Interviewer: A phenylalanine on a loop marks this site on the TfoX N-terminal domain-containing protein from Enterobacterales.

The target is: MPVYDELTQYILDQIAPLGRFAVRRMFGCTALFHDGLMVLLIDPAGRLFLKTDADSLSRFTAAGCEPFTYTRRGADGTMKAVALSFYTLPDALLEDQEALIAWVRSAIDAAKRADHGKKRAARPPRPAAG

The starting nanobody, numbered sequentially, is: QVQLVESGGGMVQPGGSLRLSCAASGFTFRLFLMSWVRRAPGKGPEWVSTIDLDGGSTSYADSVKGRFTISRDNAKNTLYLQMNSLKPEDTALYYCTAEGGEEDTSNGKDKNYWGQGTQVTVSS

A model of the two together, with the target as the first chain:
């Protein structure tokens, strides 16, 4: 069996009903991809972050979730602000598989909308032409 | 093989506008966080703006907020910077940078690519 750290393996086991995920190292994090789209990040401290978009963001902010942000030193010595469209998942959801699956499903849907819609409009009856 | 080629620089008067472009090739553009970094004469590099993989989140240095807009077109592998209300202090060599893809296994850090820069000069 592939060996990931305990948290990553736990998350993969819990969300397995959603299908297969690819695991990669990106942005100092462990990144989970569903159908080629990045949907979940696990940082070195073990915090989980889920993909958001304009449609899903209010759910995260209403729950007190915080955006993924960090400052990092680039190879040239510049300090870079990294901003991704990802928000924290409250730790309480890690113990509730049904809730965790629902929130990760929301992240998958947000990633799909961002990939298809190119951020043109917030839910027309059909996508605006790009 | 990896290339980032900036264009659109030039000379403008204070209050003017320019649009920078950065054409990318040799890597999977949509998997990279893209940034603009500038270097003024005699100064170190200064981060200007960053845009995430699909453009869903943007960040700006305080010195450019409200005047500059970063954008990307993943179908064209191109990064943009719309610069409005330009000031003499915006004079610099502007670099396009890319970070991400997948961490380099040899050093555990994200891949990090730089263009050669395009000059912007704001003077009356």
């Amino acid at each position: 069996m592939p060996v990931y750290d305990e948290l990553t393996q736990y998350i993969l086991d819990q969300i397995a009903p959603l299908g297969r995920f690819a695991v990669r190292r990106m942005f100092g994090c462990t990144a989970l991809f569903h159908d080629g789209l990045m949907v979940l990040l696990i940082d070195p401290a073990g915090r989980l972050f889920l993909k958001t978009d304009a449609d899903s963001l209010s759910r995260f902010t209403a729950a007190g979730c915080e955006p993924f942000t960090y400052t990092r030193r680039g190879a040239d010595g510049t300090m870079k602000a990294v901003a991704l469209s990802f928000y924290t998942l409250p730790d309480a959801l890690l113990e509730d598989q049904e809730a965790l699956i629902a929130w990760v499903r929301s992240a998958i849907d947000a990633a799909k909308r961002a990939d298809h819609g190119k951020k043109r409009a917030a839910r027309p009856p059909r996508p605006a032409a790009g | 093989q990896v290339q980032l080629v900036e264009s659109g620089g030039g000379m403008v008067q204070p209050g003017g506008s320019l649009r920078l472009s950065c054409a990318a090739s040799g890597f999977t553009f949509r998997l990279f966080l893209m940034s603009w970094v500038r270097r003024a004469p005699g100064k170190g590099p200064e981060w200007v703006s960053t845009i995430d993989l699909d453009g869903g989140s943007t960040s700006y240095a305080d010195s450019v907020k409200g005047r500059f807009t970063i954008s990307r077109d993943n179908a064209k592998n191109t990064l943009y910077l719309q610069m409005n209300s330009l000031k003499p202090e915006d004079t610099a060599l502007y670099y396009c940078t890319a970070e991400g893809g997948e961490e380099d296994t040899s050093n555990g850090k994200d891949k990090n690519y730089w263009g050669q820069g395009t000059q912007v000069t704001v003077s009356s």

How do they meet?

Designer: Every structure and binding effect here is computed, not measured. That phenylalanine, target Phe27, lies against the binder's Leu33 in CDR1 and Leu53 in CDR2. Binder Asp54 and Glu99 form salt bridges with target Lys51 and Arg72, respectively. From here on, residues are the binder's unless I say otherwise.

Interviewer: Does a candidate with L33G and D52E bind less or more avidly than the start?

Designer: Far less avidly, by prediction. Leu33 rests against target Phe27 and Val82, and Asp52 in CDR2 hydrogen-bonds to target Ser85. The candidate has no reliable placement, perhaps because glycine removes hydrophobic surface or glutamate overreaches.

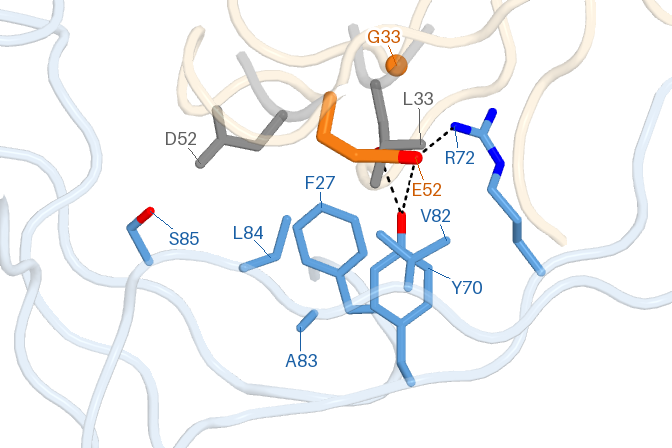
L33G and D52E near target Phe27 and Ser85, with old side chains gray, new ones orange and target residues blue. Each close-up shows one of several predicted models, with close polar atoms joined by dashes; a bond that most other predictions lack is treated as absent in the text.

Interviewer: If we make L31N and F32V in CDR1, do we lose affinity?

Designer: No, predicted affinity rises, and this becomes the parent sequence. Asn31 keeps leucine's contact with target Phe33 and adds target Met38. Val32 grazes target Phe27, where Phe32 had no lasting contact. The binder also shifts, and neither change can take sole credit.

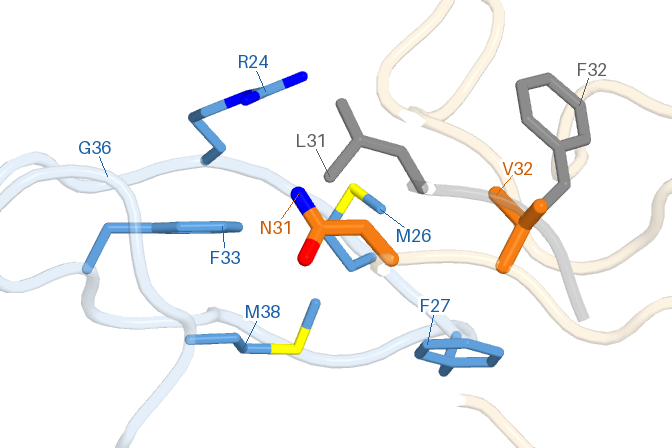
L31N and F32V near target Phe27, Phe33 and Met38.

Interviewer: How should N31L with S106D rank against the parent sequence?

Designer: Below it in predicted binding. The restored leucine trades target Met38 for target Met26, while position 106 in CDR3 stays unengaged. That suggests asparagine suits position 31 better.

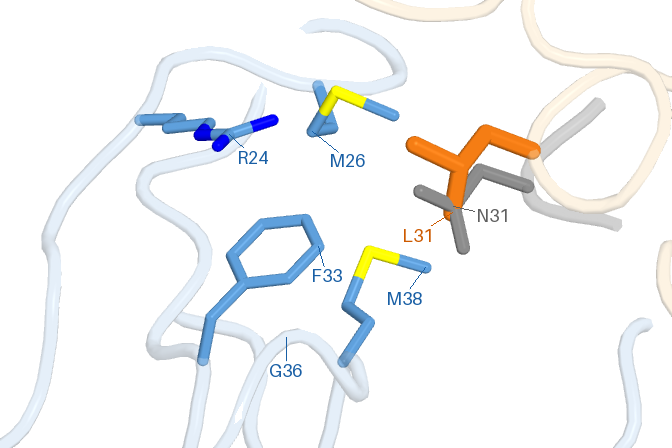
N31L near target Met26, Phe33 and Met38.

Interviewer: Is binding less or more avid with R30L and T50Q?

Designer: Much less avid, as modelled. In CDR1, leucine keeps Arg30's contact with target Leu37 but cannot supply its hydrogen bond to the backbone of target Gly36. In CDR2, Gln50 meets target Val82, and the binder moves. Either change could be responsible.

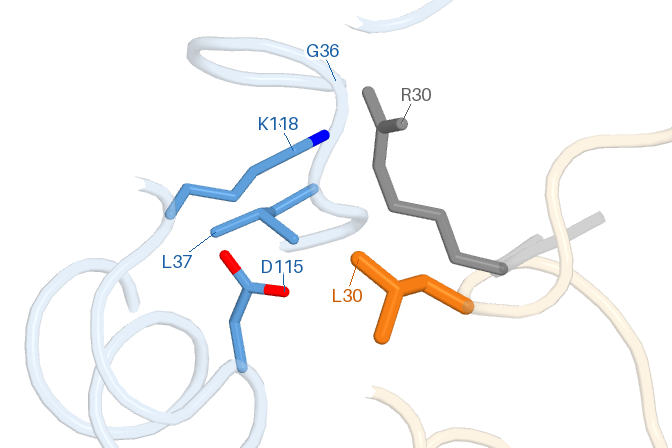
R30L near target Gly36, Leu37 and Asp115.

Interviewer: Do we lose affinity with L53N and G100S?

Designer: Yes, computed affinity falls. Polar Asn53 gives up leucine's hydrophobic contact with target Phe27, and Ser100 in CDR3 loses glycine's light touch there. Asn31 also loses its partners as the binder shifts.

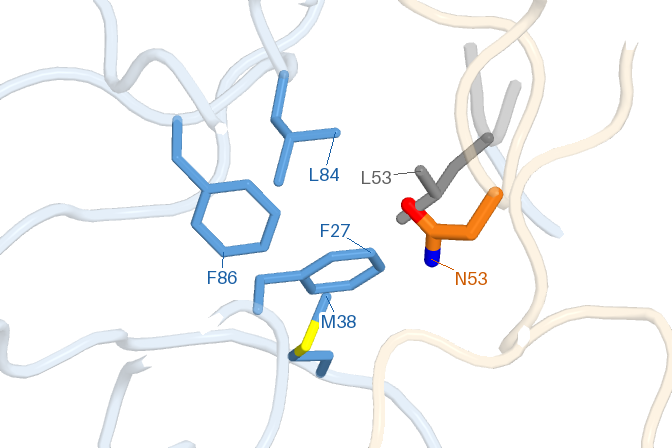
L53N near target Phe27 and Met38.

Interviewer: Where does L33M with N112D rank?

Designer: Far below the parent sequence in predicted binding, with no trustworthy pose. Leu33 nestles among target Phe27, Tyr70, Val82 and Leu84, while Asn112 in CDR3 has no steady partner. I infer that branched leucine fits this patch better than flexible methionine.

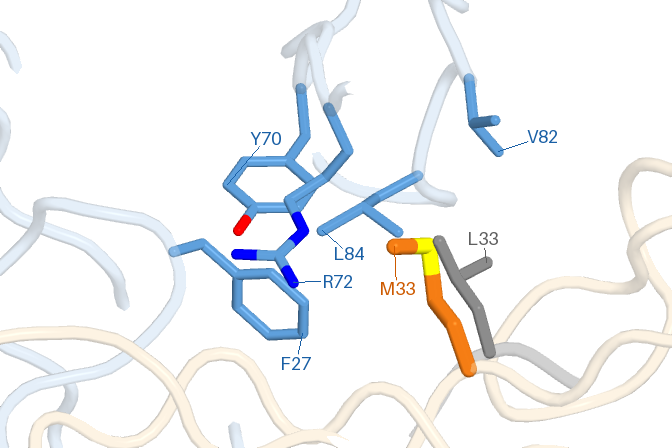
L33M near target Phe27, Tyr70, Val82 and Leu84.

Interviewer: Does the candidate with D52H and G100I bind less or more avidly?

Designer: Far less avidly, the prediction says, and its placement is uncertain. Asp52 sits lightly by target Ser85, and Gly100 by target Phe27. Either spot may lack room for a bulkier residue.

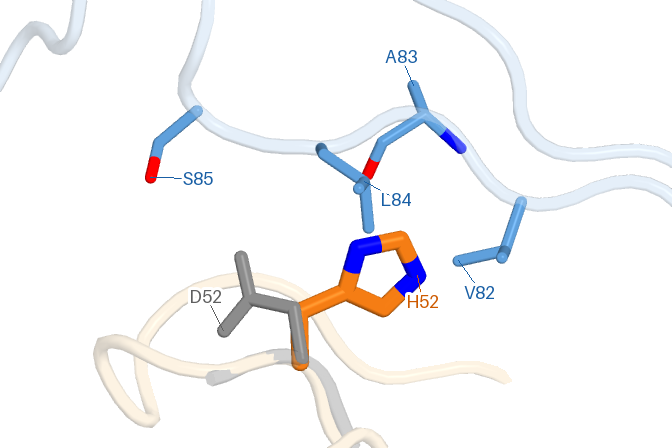
D52H laid onto the parent sequence's pose, near target Leu84 and Ser85.

Interviewer: If we make V32Y and G108R, do we lose affinity?

Designer: No, we gain it in the prediction, and both changes carry forward. Where valine only brushed the target, Tyr32 lies against target Met26 and hydrogen-bonds to target Arg24. Arg108 gives CDR3 a new contact with target Arg25, despite their like charges. Gly100 also gains a backbone-to-backbone hydrogen bond with target Phe27.

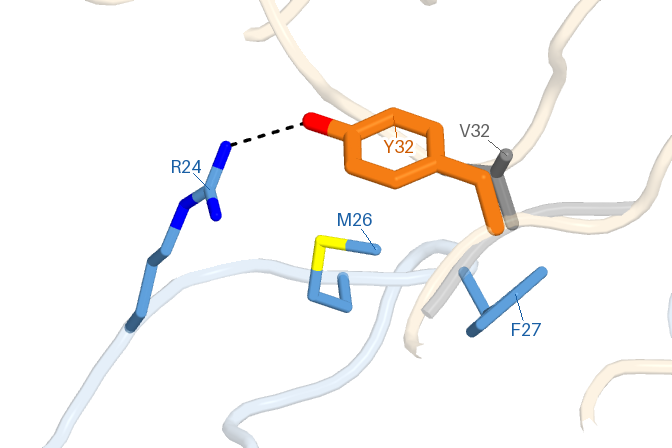
V32Y near target Arg24 and Met26.

Interviewer: How does D54S with T105L rank against this parent sequence?

Designer: Far below it in modelled binding. Ser54 still hydrogen-bonds to target Lys51, but the salt bridge is gone. Position 105 in CDR3 is unengaged before and after, so the lost charge is the likelier cause.

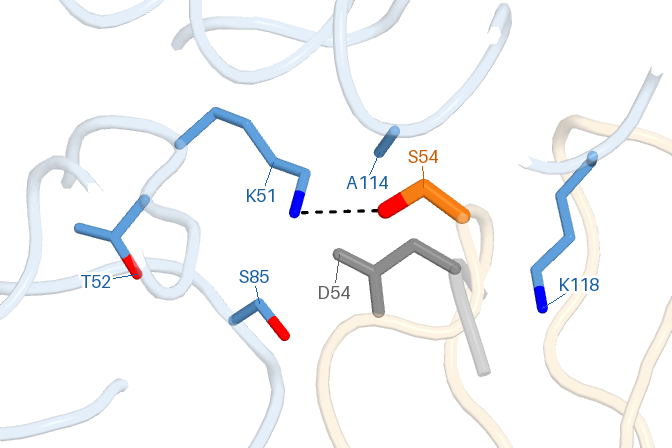
D54S near target Lys51 and Ser85.

Interviewer: Do N31W and G100W make binding less or more avid?

Designer: Far less avid, by prediction. Trp31 keeps target Phe33 but loses target Met38, and Trp100 lacks the backbone bond to target Phe27. The large rings seem to displace the binder, which also loses Arg30's contacts.

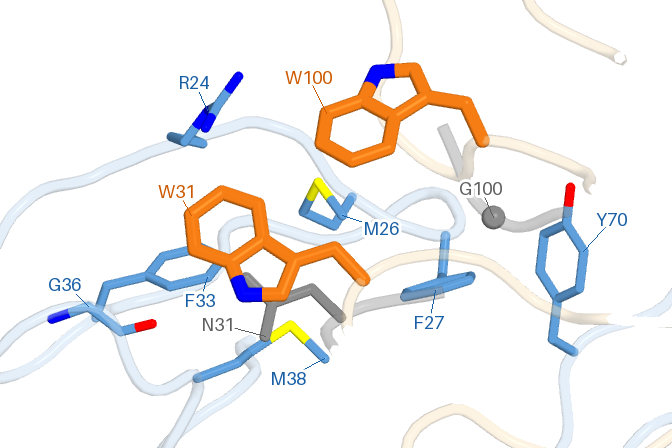
N31W and G100W near target Phe27, Phe33 and Met38.

Interviewer: Do we lose affinity with T105L and D110E?

Designer: No, predicted affinity is about the same, so the parent sequence stays. Leu105 now reaches target Tyr4, Arg24 and Arg25, and Glu110 in CDR3 turns a faint contact with target Tyr70 into a hydrogen bond. These additions bring no evident benefit.

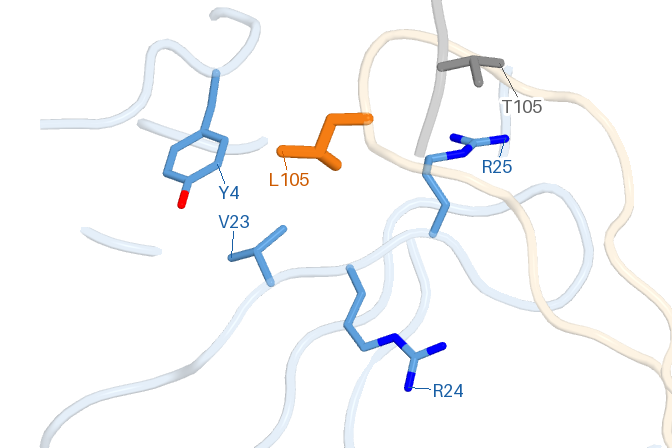
T105L near target Tyr4, Arg24 and Arg25, with the old binder laid onto the new pose.

Interviewer: How should L53D with T105L rank?

Designer: Far below the parent sequence in computed binding. Asp53 exchanges contact with target Phe27 for a salt bridge to target Lys51, while Leu105 only skims the target. Arg30 and Asn31 lose contacts. Three consecutive aspartates, at 52 to 54, may crowd too much charge together.

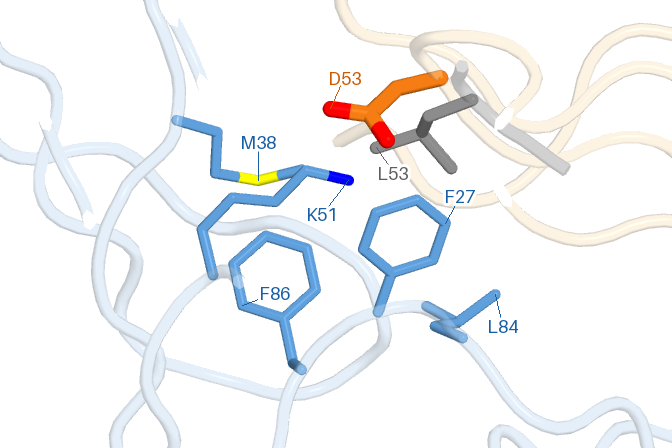
L53D near target Phe27 and Lys51.

Interviewer: Is binding less or more avid with G100A and G101P?

Designer: Much less avid, as predicted. Pro101 takes over from position 100 against target Phe27, but Arg30, Asn31 and Tyr32 each lose a contact. A stiffer CDR3 may settle at the expense of CDR1.

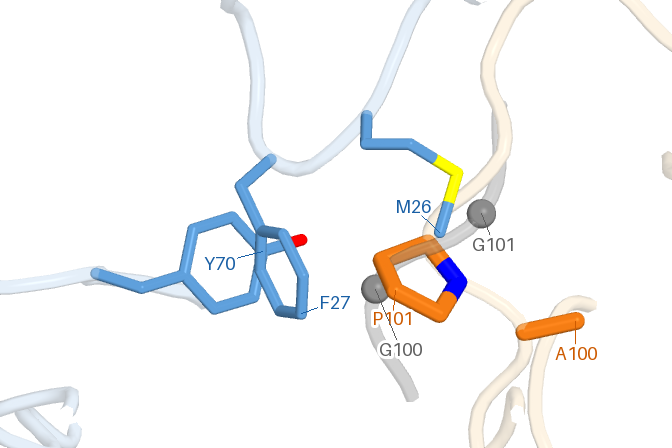
G100A and G101P near target Phe27 and Tyr70.

Interviewer: If we make N31I and G100A, do we lose affinity?

Designer: Yes, expected affinity falls. Ile31 loses target Met38 and only grazes target Phe33, while Ala100 loses the backbone bond to target Phe27. Even a methyl group may be unwelcome at 100, though no candidate isolates it.

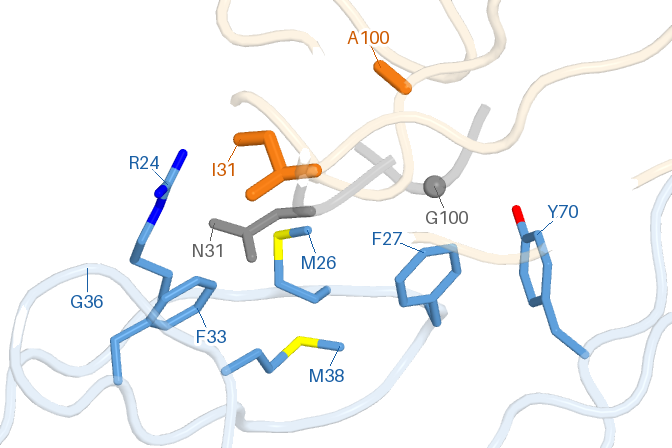
N31I and G100A near target Phe27, Phe33 and Met38.

Interviewer: Where does L53D with D54S rank?

Designer: Above the parent sequence in predicted binding, so both are kept. Asp53 leaves target Phe27 to form a salt bridge with target Lys51 and touch target Phe86. Ser54 hydrogen-bonds to target Lys51 and Ser85, and in the shifted pose Asp52 engages both too. Each change fares badly when paired with T105L instead. Together they move a charge without adding or removing one, which may explain the difference.

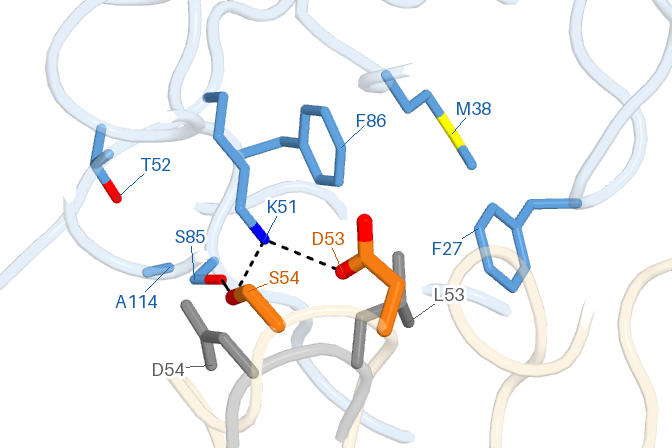
L53D and D54S near target Lys51, Ser85 and Phe86.

Interviewer: Does a candidate with Y32W and G100F bind less or more avidly?

Designer: Far less avidly, as computed. Tyr32's contact with target Met26 disappears, and neither new ring finds a steady partner. The backbone bond to target Phe27 slips from position 100 to Gly101, suggesting that the added bulk displaces the loop.

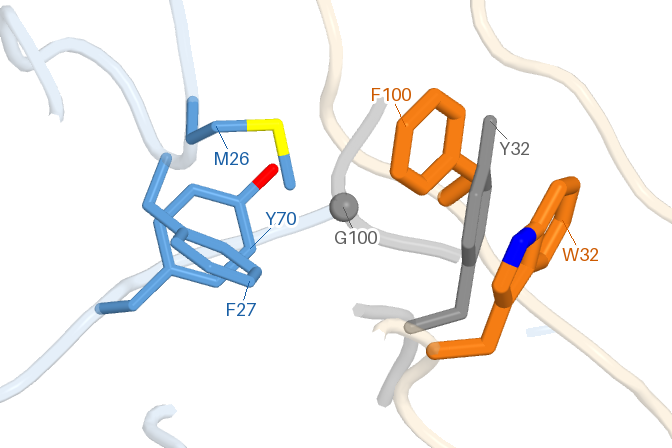
Y32W and G100F near target Met26 and Phe27.

Interviewer: Do we lose affinity with R30W and S57T?

Designer: Yes, predicted affinity falls sharply. Trp30 lies against target Leu37 and Asp115, which arginine only brushed. But Thr57 in CDR2 loses serine's hydrogen bond to the backbone of target Ala83, and Asp52 loses its salt bridge. Either larger side chain could be shifting the binder.

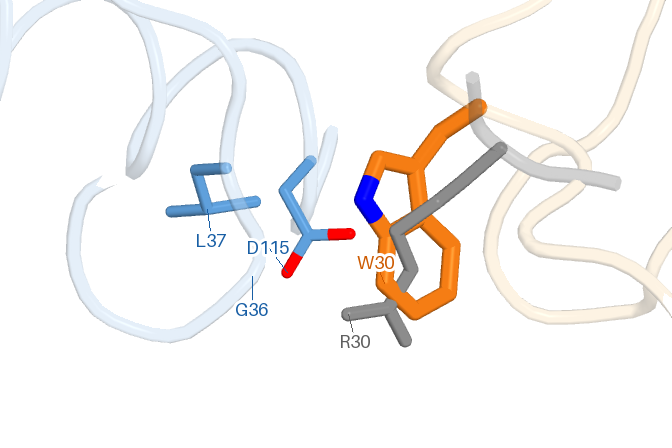
R30W near target Leu37 and Asp115.

Interviewer: Which design is best overall?

Designer: The one carrying L31N, F32Y, L53D, D54S and G108R. It is predicted to bind far better than the start, with a confidently modelled interface.

Its sequence is: QVQLVESGGGMVQPGGSLRLSCAASGFTFRNYLMSWVRRAPGKGPEWVSTIDDSGGSTSYADSVKGRFTISRDNAKNTLYLQMNSLKPEDTALYYCTAEGGEEDTSNRKDKNYWGQGTQVTVSS

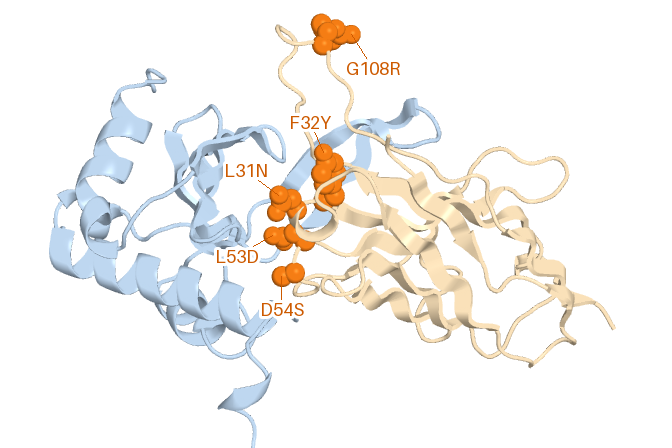
The final complex, with the target pale blue, the binder pale orange and side chains that differ from the start as orange spheres.

Interviewer: What does this target want from a binder?

Designer: The predictions favor leucine at 33 against target Phe27, Tyr70 and Val82, a compact asparagine at 31 by target Phe33 and Met38, and tyrosine at 32 against target Met26. Around target Lys51 and Ser85 they favor aspartates at 52 and 53 with serine at 54, while Ser57 bonds to the nearby target backbone. In CDR3, Glu99 pairs with target Arg72, and Gly100 bonds to the backbone of target Phe27.

Because the changes come in pairs, individual preferences are inferences. Still, the predictions argue against any side chain at 100, tryptophan at 30 to 32, larger residues at 52, and having aspartate at both or neither of 53 and 54.